# A Minibinder on the β-Sheet of S-Adenosylmethionine Decarboxylase

A tyrosine on a β-strand, with a phenylalanine close by, formed the most distinctive feature of this site on the bacterial S-adenosylmethionine decarboxylase proenzyme. A helical minibinder of 68 residues was varied against it, each mutant being made from the current lead and compared with it. All structures and outcomes described here were computed predictions, untested by experiment.

Target sequence: MDALGAHLLLELKECDAELLNDLDCVREVLMRAANESGATVVGDTFYKFQPIGVTGIVAIAESHIGIHTWPEYSYAAADIFTCGESLRPYRAAEMIIQGLRCGEPSITEIKRGIVVPRTVAVGLR

Starting binder: SSSILSREEFEAFLKAFFEGHIDDKFKELLLRLFEENGGNFDDFLDSFADQFGFPPAFLREMRAARAS

Backbone model:
């Protein structure tokens, strides 16, 4: 059964804590990851917690790449949701792992949209 | 307290909260989500959180910023 998309859940342990607490660095890593996945970036937003931590989202078409950092634990949680077979979500994951200098990464893939194709769609195109 | 904001009030909130770390296209995405929720900030925030899986600490920051 084919899936309409893939959702990668990244557990990023033993990252560079200074990078995890740097909003601009985290943003650059996610933007590069989105580009390397072959996706078109349609927007982004990032928030810096005081005194520590970053949350960010890069929107790609009808998908996203998100991250939440806990520099105090050298840890980040990221997710990559892609739609379409031409995208490369594992390449994006690799760019995030490398960009944050993650020493102990873990990836879980969840297939999304495991359904039979609709034969009658509104506005057959 | 009023959960209903005008479009202008919501845009001002986004600008203040994200301190320029939100591009225009993502702002438009949030405006659409806000309008889909009838201009209700709490409903918008719940939808935003559901769509992107924010940690509770982030949601608390947004609610606190709205209340101030």
């Amino acid at each position: 059964m084919d899936a309409l998309g893939a959702h990668l859940l990244l557990e990023l342990k033993e990252c560079d804590a200074e990078l995890l607490n740097d909003l601009d660095c985290v943003r650059e890593v996610l933007m590069r990851a989105a580009n390397e996945s072959g996706a078109t970036v349609v927007g982004d937003t990032f928030y810096k917690f005081q005194p520590i931590g970053v949350t960010g989202i890069v929107a790609i078409a009808e998908s996203h790449i998100g991250i939440h950092t806990w520099p105090e634990y050298s840890y980040a949680a990221a997710d990559i949701f892609t739609c379409g077979e031409s995208l490369r979500p594992y390449r994006a994951a690799e760019m995030i792992i490398q960009g944050l200098r993650c020493g102990e990464p873990s990836i879980t893939e969840i297939k999304r949209g495991i359904v039979v194709p609709r034969t009658v769609a509104v506005g057959l195109r | 307290s009023s959960s209903i904001l005008s479009r202008e009030e919501f845009e001002a909130f986004l600008k203040a909260f994200f301190e320029g770390h939100i591009d225009d296209k993502f702002k438009e995405l949030l405006l659409r989500l806000f309008e889909e929720n009838g201009g209700n900030f709490d409903d918008f925030l719940d939808s935003f959180a559901d769509q992107f899986g924010f940690p509770p600490a982030f949601l608390r920051e947004m609610r606190a910023a709205r209340a101030s």

That tyrosine, target Y47, was surrounded by binder F17, F18, F58 and E61. The binder's first loop ran along the backbone of target D44 to F46, while binder F26, F52 and F54 gathered around target I57. Every change below refers to the binder.

## The aromatic patch and the neighbouring strand

F17I+F58V was predicted to make the binder inferior to the starting design. F17, in helix 1, had rested against target Y47, and F58, in helix 4, against target Y47, F49 and T55. The mutant could not be placed reliably. Shorter, branched side chains may have covered this aromatic patch poorly, though neither change was tested alone.

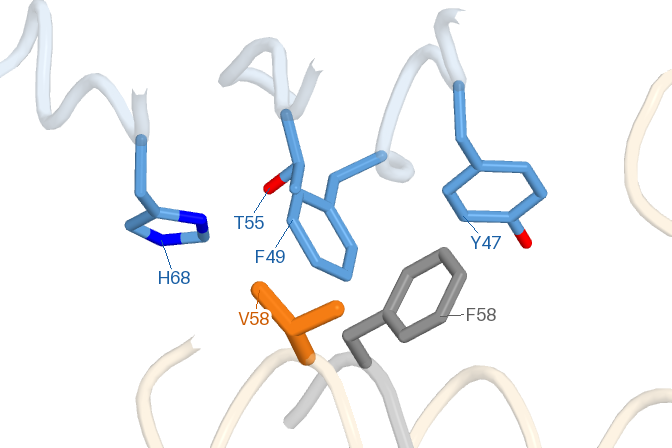
F58V beside target Y47, F49 and T55, with the old side chain gray, the new one orange and target residues blue. Here and below, any dashes link polar atoms that lie close in one sampled model; the text goes by what most predictions agree on, which may be fewer bonds.

The H21F+D23S mutant probably bound less strongly, according to the model. In the first loop, H21 had touched target L23 and F46, and both H21 and D23 had hydrogen-bonded to the target strand's backbone. No dependable complex emerged to show which change had disturbed this arrangement.

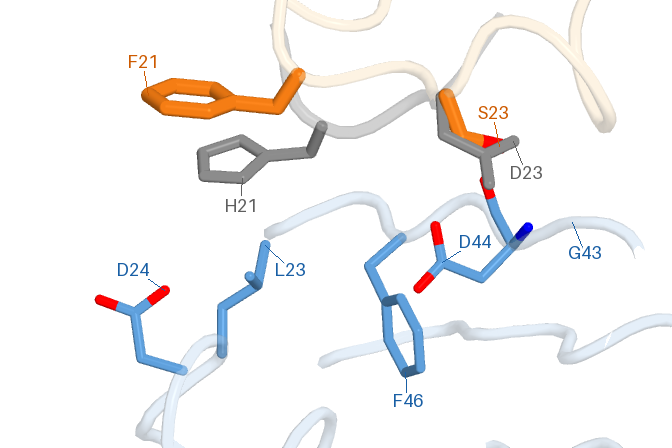
H21F+D23S laid onto the earlier pose, near target L23, D44 and F46.

L29R was expected to weaken binding greatly. L29, in helix 2, had only grazed target A59, and the mutant's position was uncertain. So slight a contact did not explain the loss, although a long, charged side chain may have suited this nonpolar spot poorly.

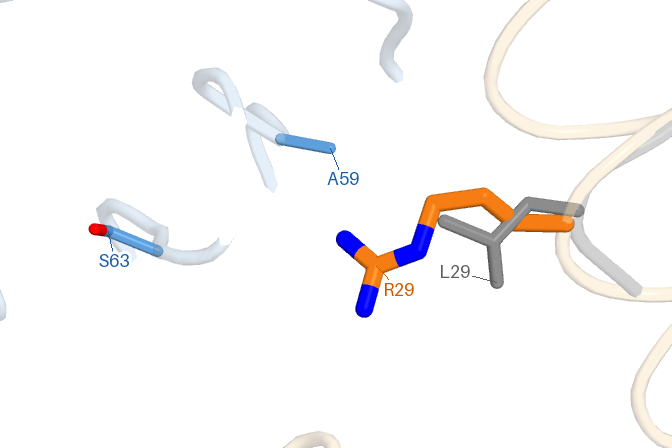
L29R laid onto the earlier pose, near target A59 and S63.

F17M+E61Y left the binder below the current lead in predicted binding. F17 had adjoined target Y47, while E61, in helix 4, had hydrogen-bonded to that tyrosine and lain against it and target F49. The mutant's placement was unresolved, but giving up both a ring and a carboxylate beside Y47 was a plausible cost.

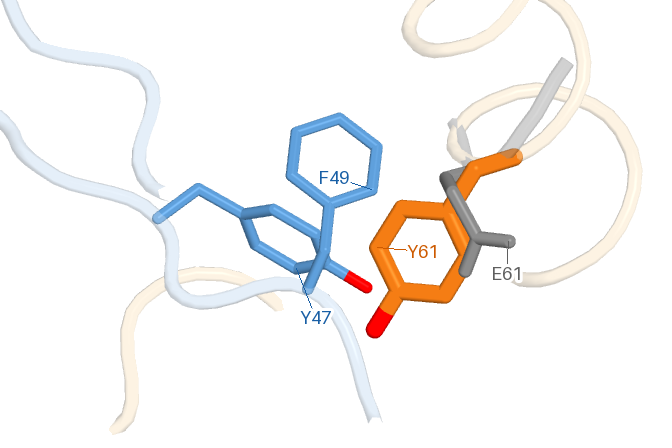
E61Y laid onto the earlier pose, beside target Y47 and F49.

## The loops and the face of the sheet

The I22E+P55Y mutant was predicted to bind far less strongly. Both positions lay in loops, I22 against target T45 and P55 against target H68. The model found no convincing arrangement. Either a charge at a nonpolar contact or a bulky ring replacing a rigid proline could have been responsible.

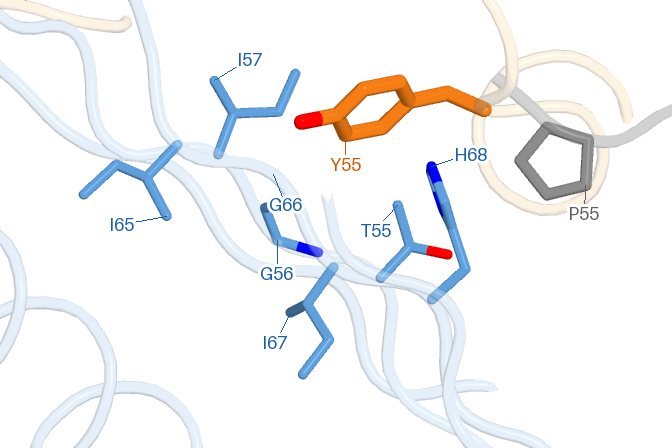
P55Y laid onto the earlier pose, near target T55, I57 and H68.

K25L+F52H was expected to weaken binding sharply. K25, in helix 2, had leaned on target V42, and F52, in helix 3, had covered target I57 and H64. With no trustworthy structure, one could only infer that a smaller, more polar ring might suit the isoleucine less well.

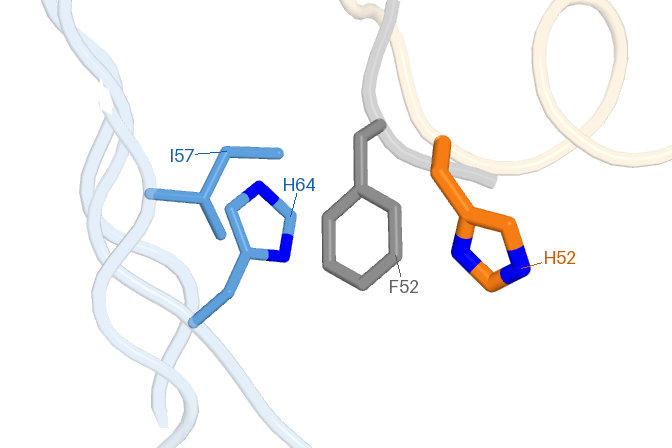
F52H laid onto the earlier pose, beside target I57 and H64.

By prediction, F52E+E61D made the binder far inferior to the current lead. It put a charge where F52 had met target I57 and H64, and shortened the acid that had reached target Y47. Both were plausible liabilities, and the uncertain pose could not separate them.

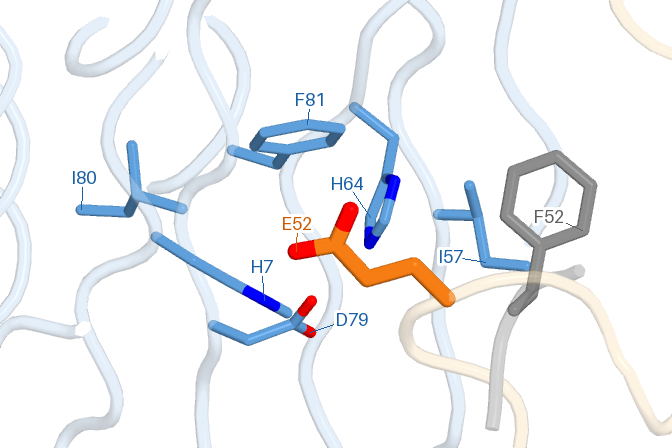
F52E laid onto the earlier pose, near target I57, H64 and D79.

The F26M mutant probably bound more strongly in the model, and it became the current lead. F26, in helix 2, had spanned target G43, D44, T45, I57 and A59, whereas methionine kept only the stretch from G43 to T45. The reduced contact did not explain the gain, but a flexible chain may have fitted that shallow surface more easily than a rigid ring.

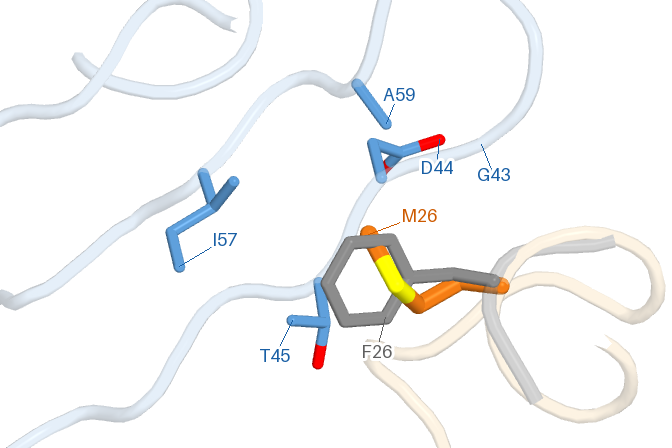
F26M among target G43, D44, T45, I57 and A59.

## The strand backbone and its flanking side chains

D23R+F54Y was expected to weaken binding severely. D23 had hydrogen-bonded to the backbone of target D44, and F54, in the loop before helix 4, had lain on target T55 and I57. The mutant had no reliable placement. Arginine removed a like-charge pairing with D44, but its bulk, or a hydroxyl pressed toward I57, may have outweighed that.

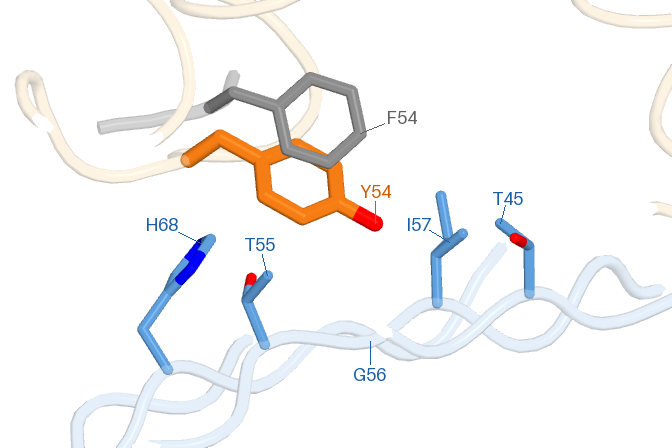
F54Y near target T55, I57 and H68.

I22L made the binder inferior to the current lead in computed binding. Leucine lay against target T45 just as isoleucine had, so the contacts did not explain the loss. Isoleucine's branching near the backbone may have better supported the extended loop.

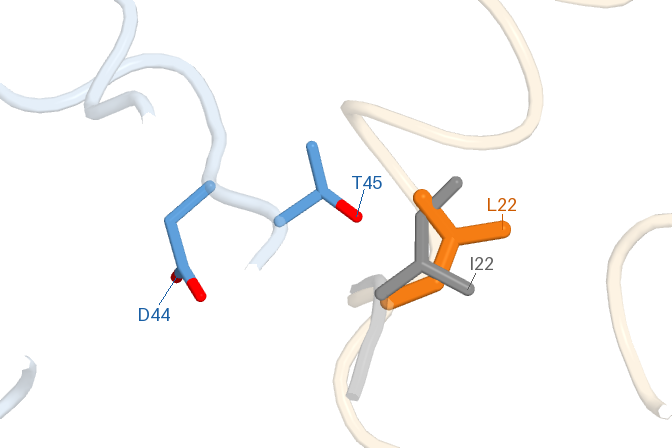
I22L beside target D44 and T45.

The Q51F+E61R mutant was predicted to bind much less strongly. Q51, in helix 3, had only brushed target H64, while E61 had supplied the hydrogen bond to target Y47. The complex was poorly defined. Arginine could not accept that bond as glutamate could, though the new phenylalanine may also have mattered.

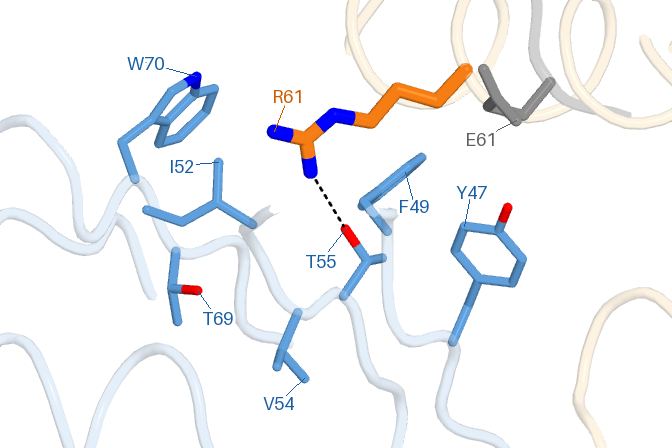
E61R near target Y47, F49 and W70.

F18L+E61I was expected to reduce binding greatly. F18, in helix 1, had bridged target T45 and Y47, so this mutant removed both a ring and the hydrogen-bonding acid from around the tyrosine. It could not be positioned with confidence, and neither change could be blamed alone.

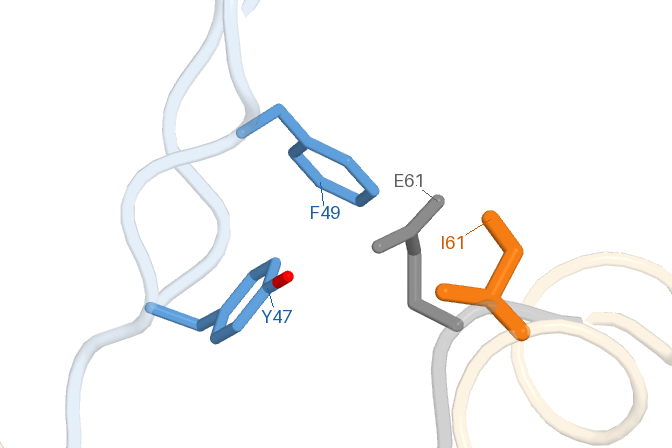
E61I laid onto the earlier pose, beside target Y47 and F49.

D23S+F54L was predicted to make the binder far superior, and it became the current lead. Serine gave up contact with target G43 but kept the hydrogen bonds to the backbone of target D44, without setting one acid beside another. L54 left target T55 and stayed on I57, while binder F48 now reached target I57 and binder F52 reached target A59.

Relief of repulsion and closer seating of helix 3 were both reasonable explanations. D23S had also appeared in a weaker mutant with H21F, so the credit belonged to the pair.

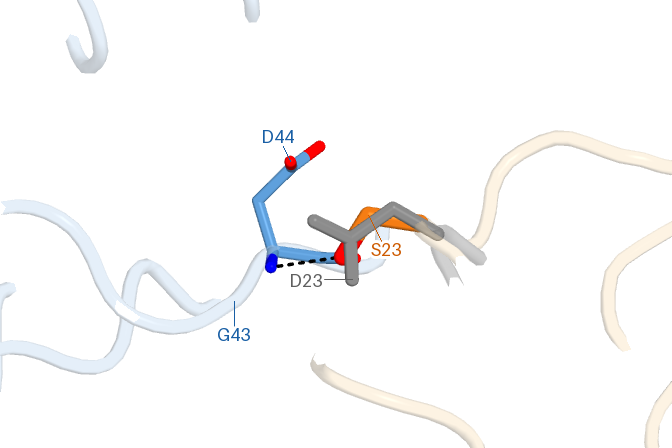
D23S beside target G43 and D44.

## The rim of the site and the aromatic patch

Made on this lead, the L29R mutant probably bound less strongly, as modelled. Where leucine had skimmed target A59, arginine lay against it and hydrogen-bonded to the backbone of target A61. Binder M26 gained target I57, but binder F52 lost target A59. The new bond apparently did not repay the cost of accommodating arginine, which had now been disfavored in both backgrounds.

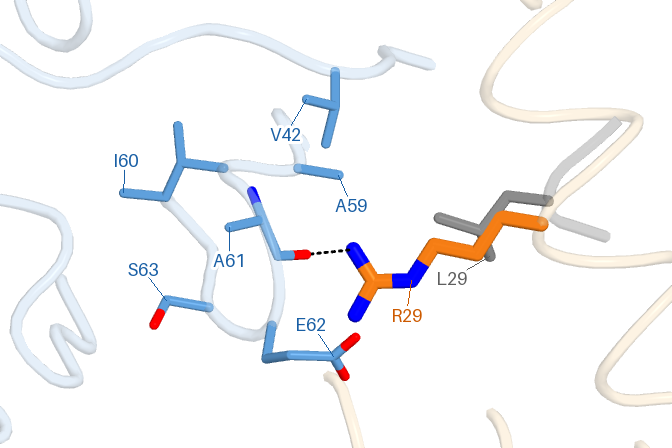
L29R near target A59, A61 and S63.

P55A+F58M was expected to weaken binding substantially. Alanine kept only a faint touch on target H68, where proline had sat. Methionine retained target T55 but lost Y47 and F49. Binder A57 moved against target F49, apparently too little to make up for the lost contacts.

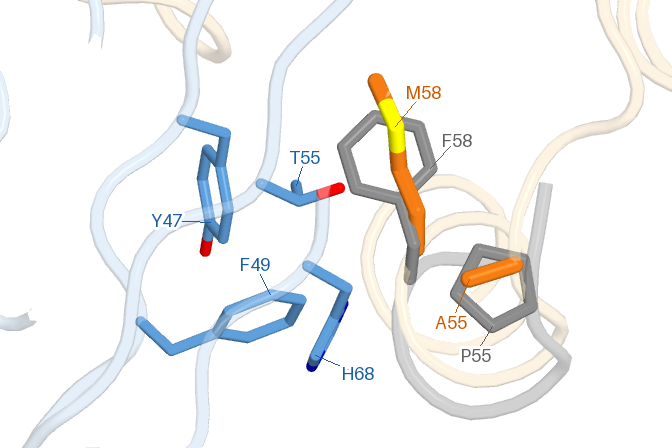
P55A+F58M near target Y47, F49, T55 and H68.

K25E+F58L left predicted binding about on par with the current lead and was not kept. Glutamate only skimmed target V42 and G43, loosening lysine's contact with V42. Leucine lost target T55 but retained Y47 and F49, and binder A57 again met F49. Comparison with the methionine mutant suggested that the aromatic contacts mattered more than T55, although the accompanying changes differed.

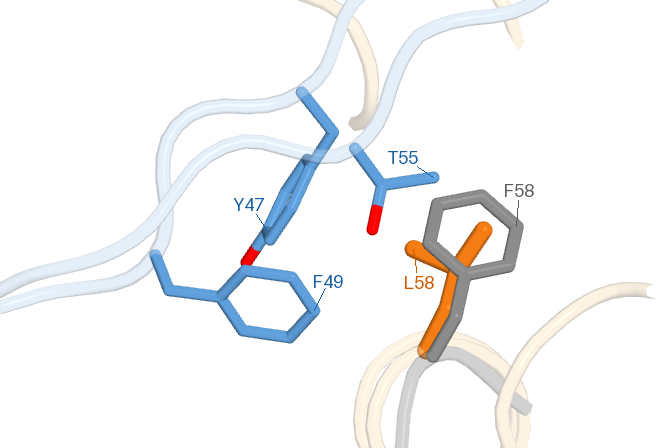
F58L beside target Y47, F49 and T55.

The H21N+A57R mutant probably bound more strongly by the model's estimate, and it became the current lead. Asparagine preserved histidine's contacts with target L23 and F46 and its backbone hydrogen bonds to T45 and F46. In helix 4, A57 had scarcely reached target F49, whereas arginine lay against F49 and W70 and hydrogen-bonded to the backbone of target T69. Arginine's long, flat-ended side chain suits aromatic surfaces and offered the likelier explanation, though it was not tested alone.

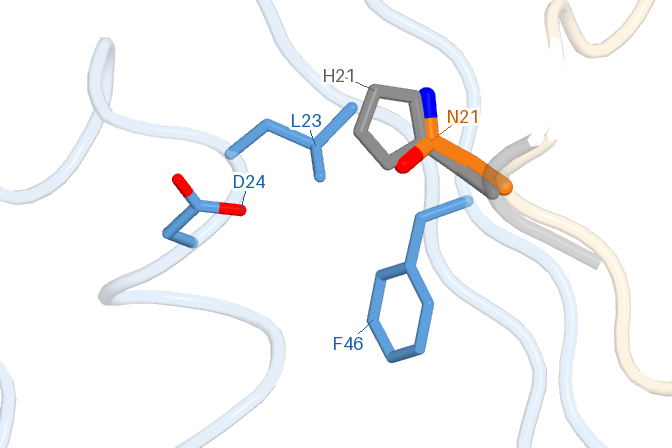
H21N beside target L23, D24 and F46.

I22L+G53R was expected to leave binding roughly as it was, and it was not carried forward. L22 loosened its hold on target T45, merely grazing it and D44, while binder S23 settled against D44. G53, in a loop, had just brushed target H68, but arginine reached target H7 and formed a salt bridge with target D79. Since I22L alone had been unfavorable on an earlier lead, a gain and a loss may have cancelled.

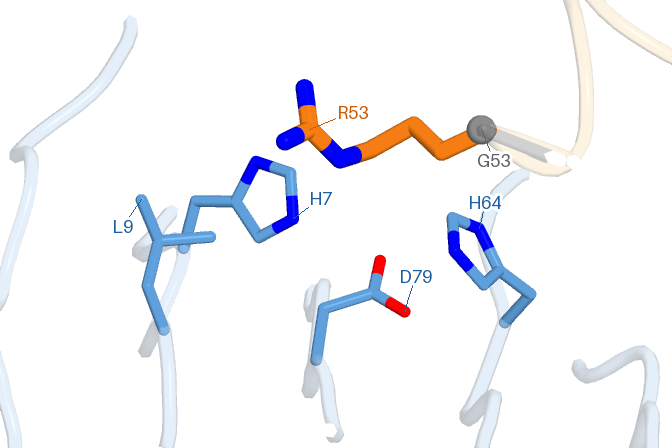
G53R near target H7, H64 and D79.

## The whole interface

The best design carried H21N+D23S+F26M+F54L+A57R. It was predicted to bind far better than the starting design, with a confidently modelled interface.

Final binder: SSSILSREEFEAFLKAFFEGNISDKMKELLLRLFEENGGNFDDFLDSFADQFGLPPRFLREMRAARAS

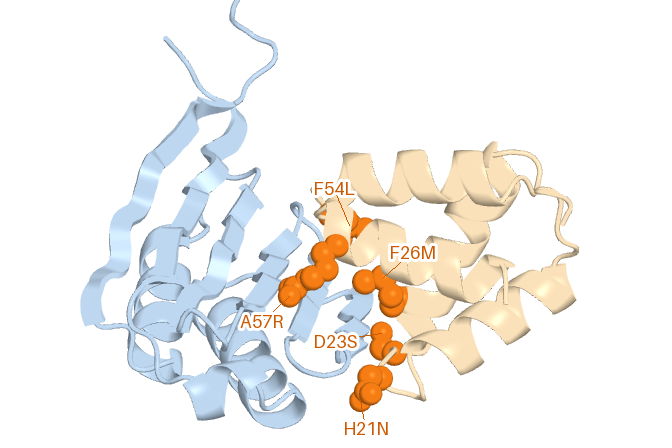
The final complex, with the target pale blue, the binder pale orange and side chains that differ from the start shown as orange spheres.

The predictions favored enclosing target Y47 and F49 with binder F17, F18, E61 and a hydrophobic residue at 58, either phenylalanine or perhaps leucine. Every mutant that replaced the hydrogen-bonding E61 fared worse, although each carried another change. Arginine at binder 57 extended this patch to target W70 and T69.

Along target G43 to F46, the favored binder kept its backbone hydrogen bonds through compact, neutral polar residues at 21 and 23, with isoleucine at 22 and methionine at 26. Target I57 was best served by nonpolar cover from binder F48, F52 and L54, with binder P55 against target H68.

The predictions argued against arginine at binder 29 and leucine at 22. Less directly, from paired changes, they disfavored an acid facing target D44, polar replacements at binder 52 and 54, and the loss of P55. Added hydrogen bonds and salt bridges did not by themselves ensure better predicted binding.